Q: What is the target, and where does the binder sit?

A: It is a Chloroflexota protein containing a fatty acid kinase subunit A-like C-terminal domain. The site spans strands bearing hydrophobic and acidic residues, a helix and nearby loops. All structures and binding outcomes here are computed, and none is measured.

Q: The target sequence is: MLSLIPDGDVDSVADRMTKAISNVKTGEITVATRSVEIDGVVVKDGQVIALLDGKLVVSAETVEQGVMDLLEKAEAAEHEIVTLFYGEGMTHVEANRIADVIRAKYSSLEVEVQEGAQPHYQFIISIE

The starting 64-residue minibinder, our first baseline, is: QLTRREAHRIVQRALGPLFKEINKIIKELIKENGGDPDLQALQTAVVILYMKGVAVAYEALLEQ

A model of the two together, with the target as the first chain:
Amino acid sequence: MLSLIPDGDVDSVADRMTKAISNVKTGEITVATRSVEIDGVVVKDGQVIALLDGKLVVSAETVEQGVMDLLEKAEAAEHEIVTLFYGEGMTHVEANRIADVIRAKYSSLEVEVQEGAQPHYQFIISIE
Amino acid sequence: QLTRREAHRIVQRALGPLFKEINKIIKELIKENGGDPDLQALQTAVVILYMKGVAVAYEALLEQ
């Protein structure tokens, strides 16, 4: 429980909380609906793409490959917790299967799976 | 002393049920409103808000 004490303590707590927001790496997995090239990544219509903190970093043939390539780009081995929020078009079973693939590669990570129900994104991923 | 994993688990236990209830409400609203794109965008925003809110909360626990 945070307590209210002199202004310096409040500001220090608020700064740490704001920094925590920026320290969460956010992955987004979706399927491209047009062909483009962004920041040296060539994307064909229908390919899986992954964004890391809003920047396109991965183009892949399958959702699983997109997730695994994203985690490599995010340096997941240097982190502790990965949470998969699966979207409307994904099933719990398939999300958990992918989580097991992650656990097999990154044995020290804690991997959580939650229903996000978000449209358009097969996964939203936190890396912490 | 709490580890990051323990703090994350505590926050998820406290906030997870609220997140699930909000998701349920928005899913019902989307269905009732013919897949309204603004409500769909709201669903995505709630997921992002939750993931980052969890980090804010557990960081506060770790600093105590």

Is Arg4Met+Arg5Thr, in binder helix 1, harmful or helpful to the complex?

A: Neither; it is predicted to be roughly neutral, so the baseline stays. Met4 still lies against target Glu80 and Ile81 and reaches Glu128, but loses the Glu80 salt bridge. Thr5 trades a hydrogen bond to the target's Ser108 backbone for contact with Glu110.

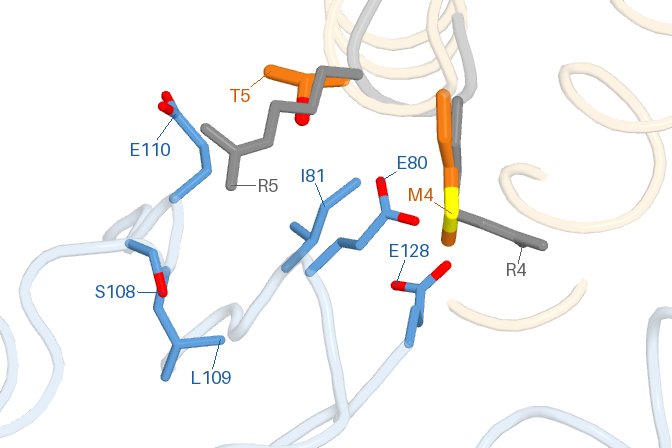
Arg4Met+Arg5Thr near target Glu80, Ile81 and Glu110, with old side chains gray, new ones orange and target residues blue. These views use one predicted model apiece and draw its polar contacts as dashes; the text follows the consensus of the predictions, so the two can differ.

Q: If you tried Met51Val+Val56Phe in helix 2, what would you anticipate?

A: A decline in predicted binding. Val51 keeps target Phe85 and Ser126 but loses Thr26 and Ile124, while Phe56 meets target Met17 and Ile21 as valine does. Shorter reach at 51 may be responsible, though the swaps are not separated.

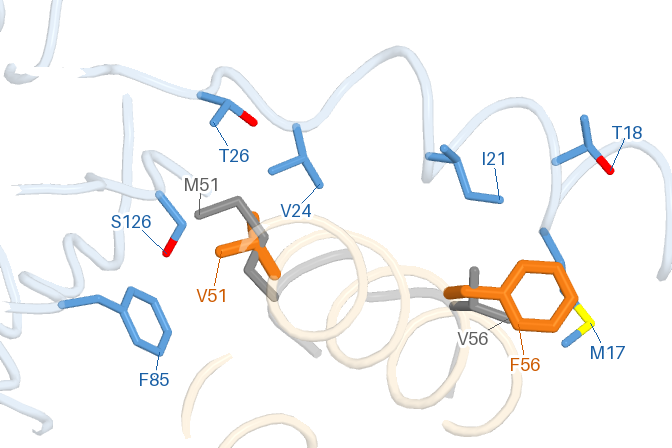
Met51Val+Val56Phe near target Met17, Ile21, Thr26 and Phe85.

Q: Can you summarise the binding consequence of Phe19Val in helix 1?

A: Greatly reduced binding is predicted. Phe19 rests against target Phe85, whereas valine only grazes Gln114. Neighboring contacts shift too, and binder Lys27 loses its salt bridge to target Glu115. The pairing of aromatic rings probably anchors this helix.

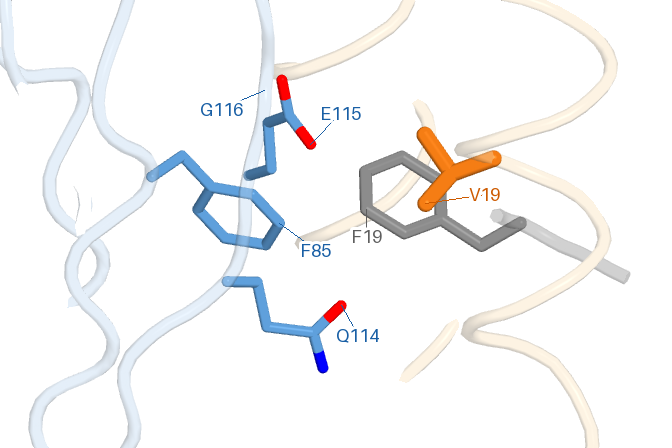
Phe19Val near target Phe85 and Gln114.

Q: Would Arg9His+Phe19Pro make a stronger or weaker binder?

A: Much weaker, as modelled. His9 gives up arginine's salt bridge to target Glu110, and Pro19 hardly reaches target Phe85. Proline can also distort a helix. Either swap could contribute, but losing the ring is already costly in Phe19Val.

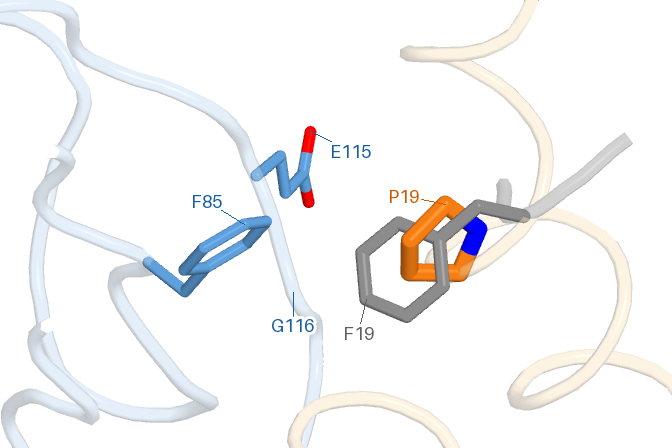
Phe19Pro near target Phe85, Glu115 and Gly116, with the old binder laid onto the new pose.

Q: Is Ala55Arg, in helix 2, harmful or helpful?

A: Helpful in the prediction, and this variant becomes the baseline. Alanine only brushes target Ala20, Val24 and Glu128. Arginine lies against all three and target Asn23, hydrogen-bonds to that asparagine's backbone and forms a salt bridge with Glu128. It seems to fill space that alanine leaves open.

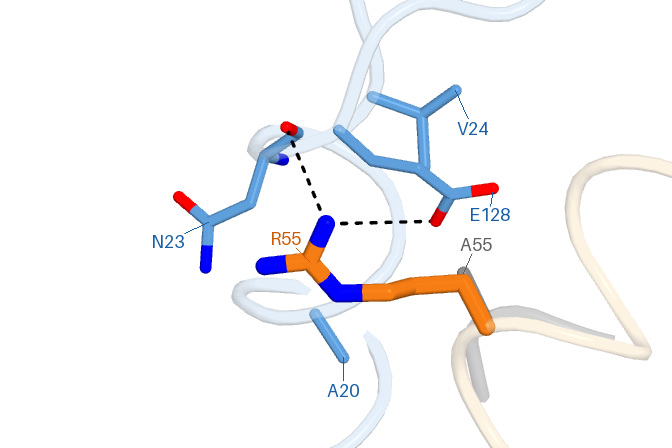
Ala55Arg near target Ala20, Asn23, Val24 and Glu128.

Q: What would you anticipate from Tyr58Trp+Glu59Arg, further along that helix?

A: A large decline in computed binding. Trp58 keeps a hydrogen bond to target Glu128 but loses tyrosine's packing there. Position 59 moves from target Ala20 to Ile21, and binder Arg55 rearranges its hydrogen bonds. The bigger ring, the reversed charge or both may unsettle this end.

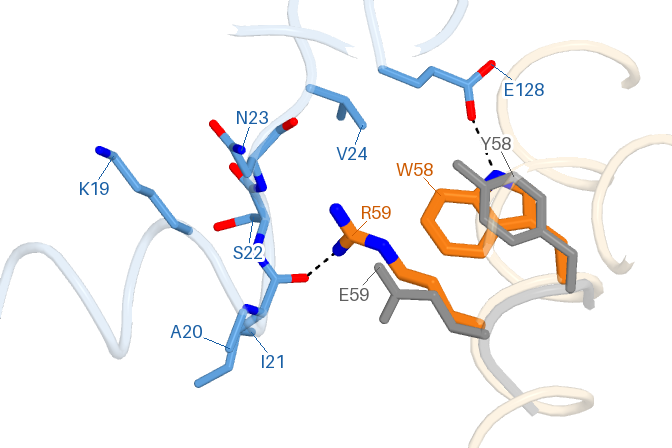
Tyr58Trp+Glu59Arg near target Ala20, Ile21 and Glu128.

Q: How would you summarise Thr44Met+Met51His, also in helix 2?

A: Reduced binding is expected. Met44 keeps target Tyr121 and adds Glu28, Gln118 and Ile124. His51 gains a hydrogen bond to target Thr26 but loses Ile124. A polar ring may suit this largely hydrophobic patch less than methionine does, although Met44 could share the blame.

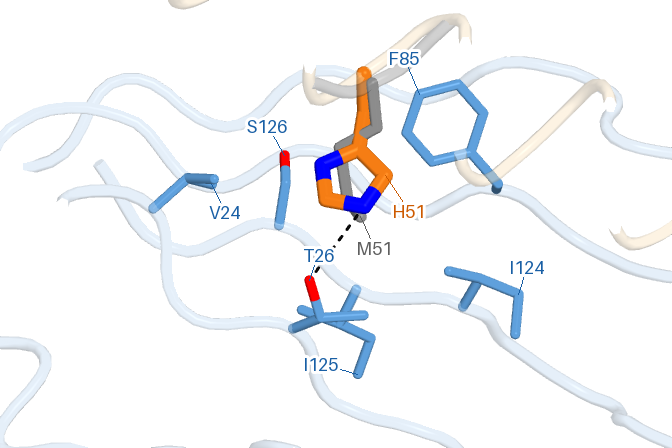
Met51His near target Thr26, Phe85 and Ile124.

Q: Would you call Leu15Phe, in helix 1, stronger or weaker?

A: Neither; predicted binding is comparable, and the swap is not kept. Neither side chain makes lasting contact with the target. Binder Arg55 loses its hydrogen bond to target Asn23 at no evident cost.

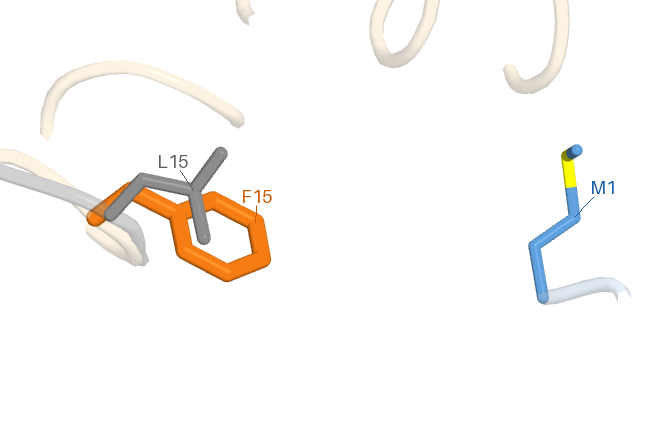
Leu15Phe with target Met1.

Q: Is Leu15Glu+Phe19His harmful or helpful?

A: Very harmful, by prediction. No reliable bound arrangement emerges, so the new contacts cannot be described. Histidine replaces the hydrophobic partner of target Phe85, and a charge at 15 might disturb the binder's own packing, but both explanations are inferences.

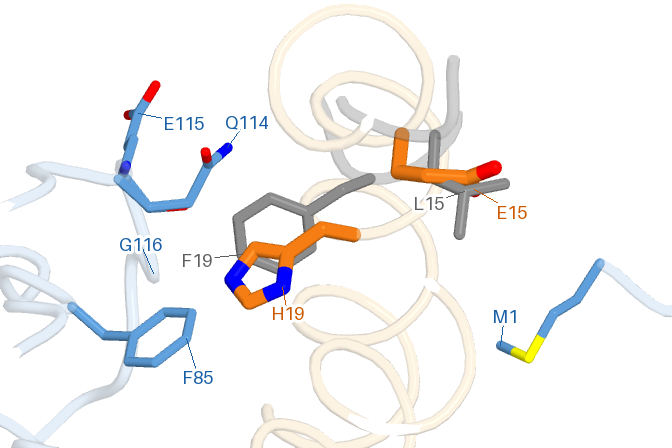
Leu15Glu+Phe19His with target Met1, Phe85 and Gln114.

Q: If you tried Arg55Pro, what would you expect?

A: Essentially no change in predicted binding, so Arg55 stays. Proline retains only target Val24, losing Ala20, Asn23 and the Glu128 salt bridge. The contacts do not readily explain this tolerance. Packing against Val24, which arginine and proline share, may matter more than charge.

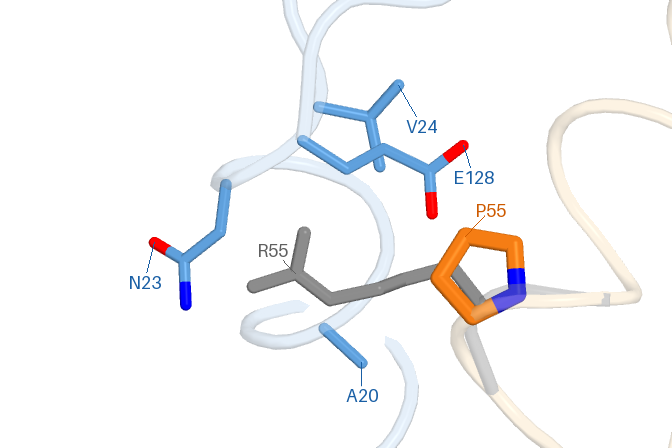
Arg55Pro near target Ala20, Val24 and Glu128.

Q: What is the binding consequence of Arg4Asn?

A: Modelled binding is about unaltered, and the baseline stands. Arg4 lies against target Glu80 and Ile81. Asparagine keeps Glu80 and hydrogen-bonds to it, while binder Arg5 picks up Ile81, perhaps compensating.

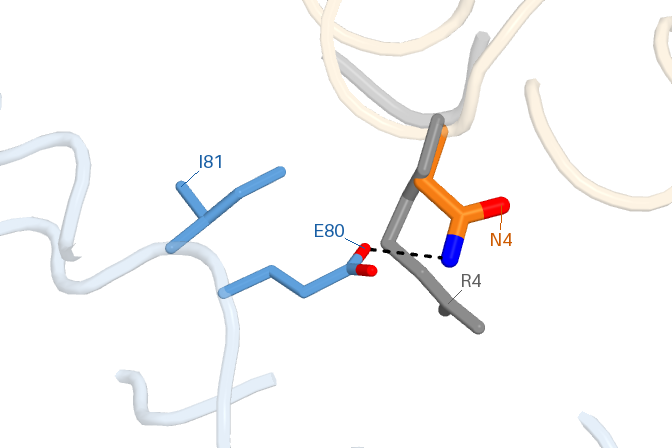
Arg4Asn near target Glu80 and Ile81.

Q: Would Val47Thr, in helix 2, give a stronger or weaker binder?

A: Weaker, as predicted. Valine nestles among target Phe85, Gly116 and Ile124. Threonine loses Gly116 and gains a hydrogen bond to target Gln118. The two are similar in size, so that bond may not repay the cost of moving a hydroxyl from water into hydrophobic surroundings.

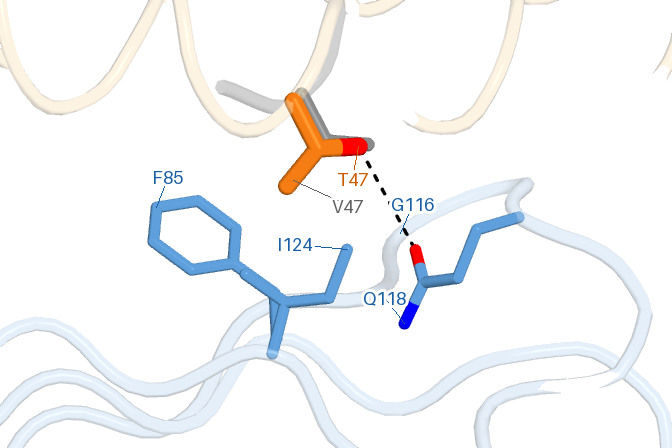
Val47Thr near target Phe85, Gln118 and Ile124.

Q: Does Thr44Pro harm or help the complex?

A: It is predicted to harm it. Proline keeps target Tyr121 and adds Gln118, while binder Gln43 loses target Ala117. Proline lacks the backbone hydrogen that helices use for bonding, so local strain is plausible.

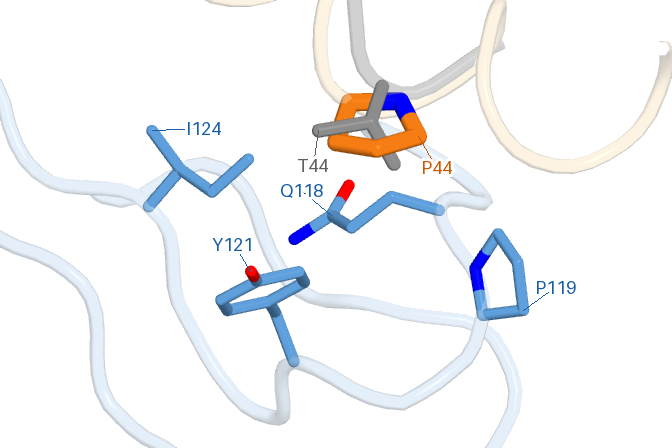
Thr44Pro near target Gln118 and Tyr121.

Q: What would you anticipate for Arg4Phe?

A: Essentially no change in computed binding, so arginine remains. Phenylalanine keeps target Glu80 but not Ile81, while binder Arg5 takes up Ile81 and a salt bridge to Glu80. Position 4 appears to accept quite different chemistries.

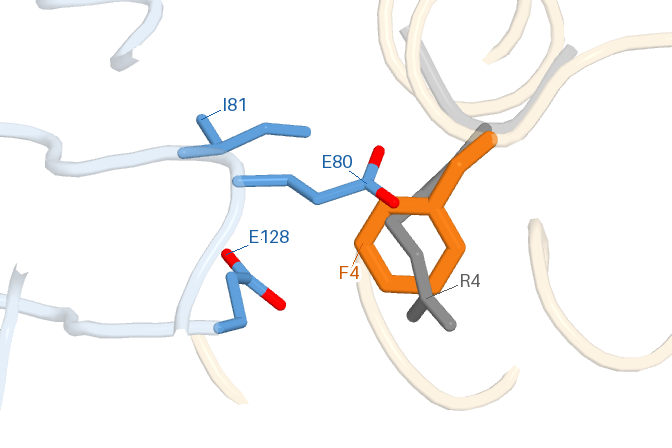
Arg4Phe near target Glu80 and Ile81.

Q: Can you summarise His8Arg+Arg55Ser, with one swap in each helix?

A: Reduced binding is predicted. Arg8 keeps target Ile81, adding a hydrogen bond to Thr83 and salt bridges to Glu112 and Glu128. Ser55 only hydrogen-bonds to Glu128, giving up target Ala20, Asn23 and Val24. That fits a need for packing at 55, but Arg8 may carry its own cost.

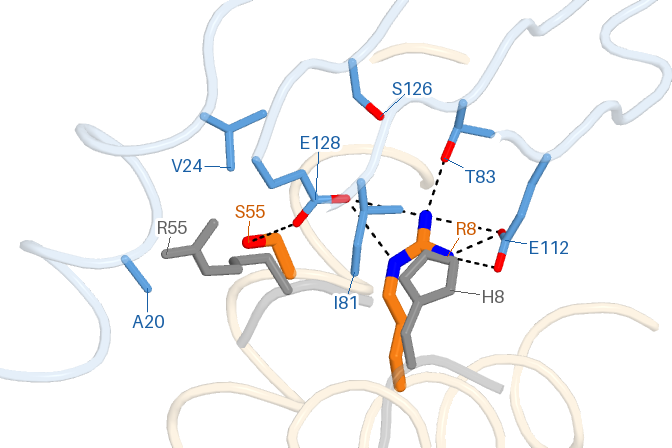
His8Arg+Arg55Ser near target Val24, Ile81, Glu112 and Glu128.

Q: Would Val47Ile+Tyr58Arg be stronger or weaker?

A: Far weaker in the prediction. Ile47 keeps valine's partners and adds target Gln118, while binder Met51 loses target Thr26. Arg58 replaces tyrosine's packing and hydrogen bond at target Glu128 with a salt bridge. Crowding at 47 or the missing ring at 58 could explain it.

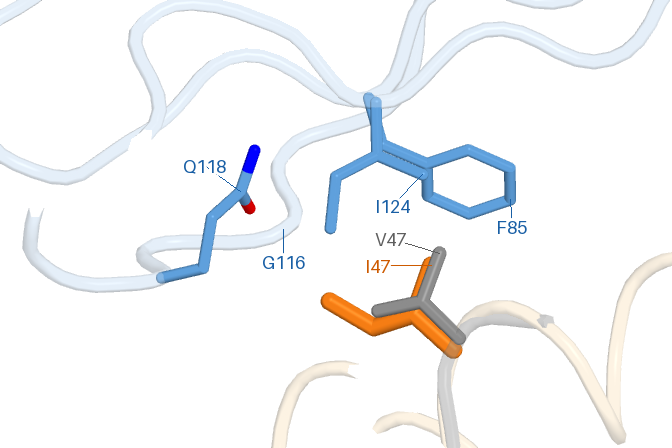
Val47Ile near target Phe85, Gln118 and Ile124, with the old binder laid onto the new pose.

Q: Is Arg5Lys+Met51Trp harmful or helpful?

A: Markedly harmful to modelled binding. Lys5 preserves arginine's contacts with target Ser108 and Glu110. Trp51 keeps target Val24, Thr26, Phe85 and Ser126 but loses Ile124. The bulky, rigid ring is the likelier cause, since it cannot bend to the surface as methionine can.

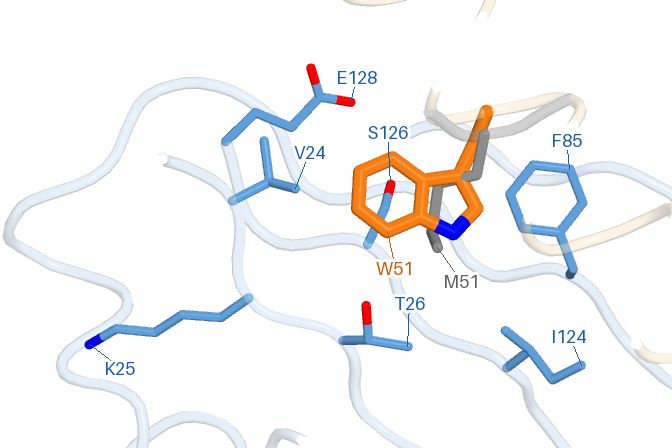
Met51Trp near target Val24, Thr26, Phe85 and Ile124.

Q: If you tried Arg5Lys+Gln12Arg in helix 1, what would you anticipate?

A: An improvement in predicted binding, and both swaps join the baseline. Gln12 only skims target Thr83, Glu112 and Gln114, whereas arginine lies against Glu112 and forms a salt bridge. Lys5 keeps target Ser108 and Glu110 and adds Glu80. Extra positive charge plausibly suits this acidic strand, though neither swap is tested alone.

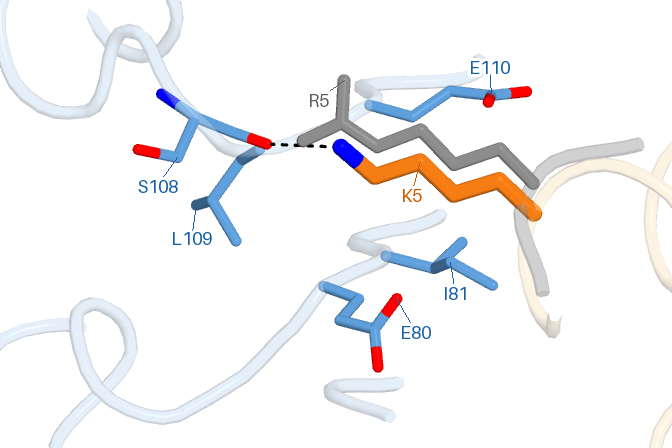
Arg5Lys near target Glu80, Ser108 and Glu110.

Q: Which design is best overall?

A: The one carrying Arg5Lys+Gln12Arg+Ala55Arg. It is predicted to bind better than the start, with a confidently modelled interface. Its sequence is: QLTRKEAHRIVRRALGPLFKEINKIIKELIKENGGDPDLQALQTAVVILYMKGVRVAYEALLEQ

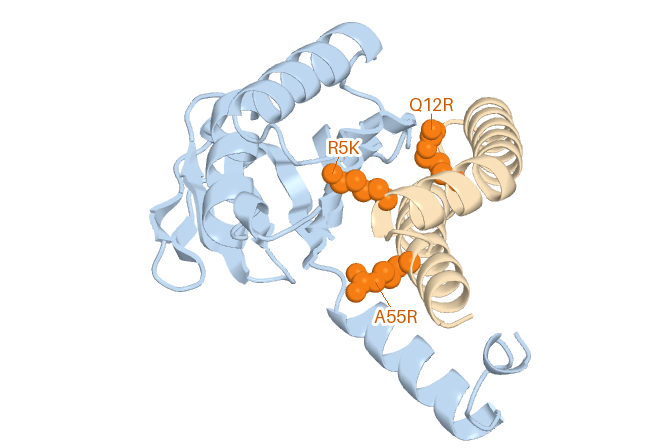
The final complex, with target pale blue, binder pale orange and the side chains of Arg5Lys+Gln12Arg+Ala55Arg as orange spheres.

Q: What does this target want from a binder?

A: The predictions favor a hydrophobic center around target Phe85 and Ile124. The binder supplies it with aromatic Phe19, small nonpolar Val47 and flexible Met51, alongside Tyr50, which no variant tests. Every variant changing 19, 47 or 51 fares worse, although 51 is only changed in pairs.

Around that center, they favor positive binder side chains at 5, 9 and 12, facing target Glu80, Glu110 and Glu112. They also favor a residue at 55 that reaches target Val24, and keeping binder Thr44 and Tyr58. Binder position 4 is permissive, and 15 accepts phenylalanine.

They argue against shrinking 19, making the center polar or bulkier, and putting proline at 19 or 44. An added hydrogen bond or salt bridge is no guarantee of better predicted binding, especially when existing packing is lost.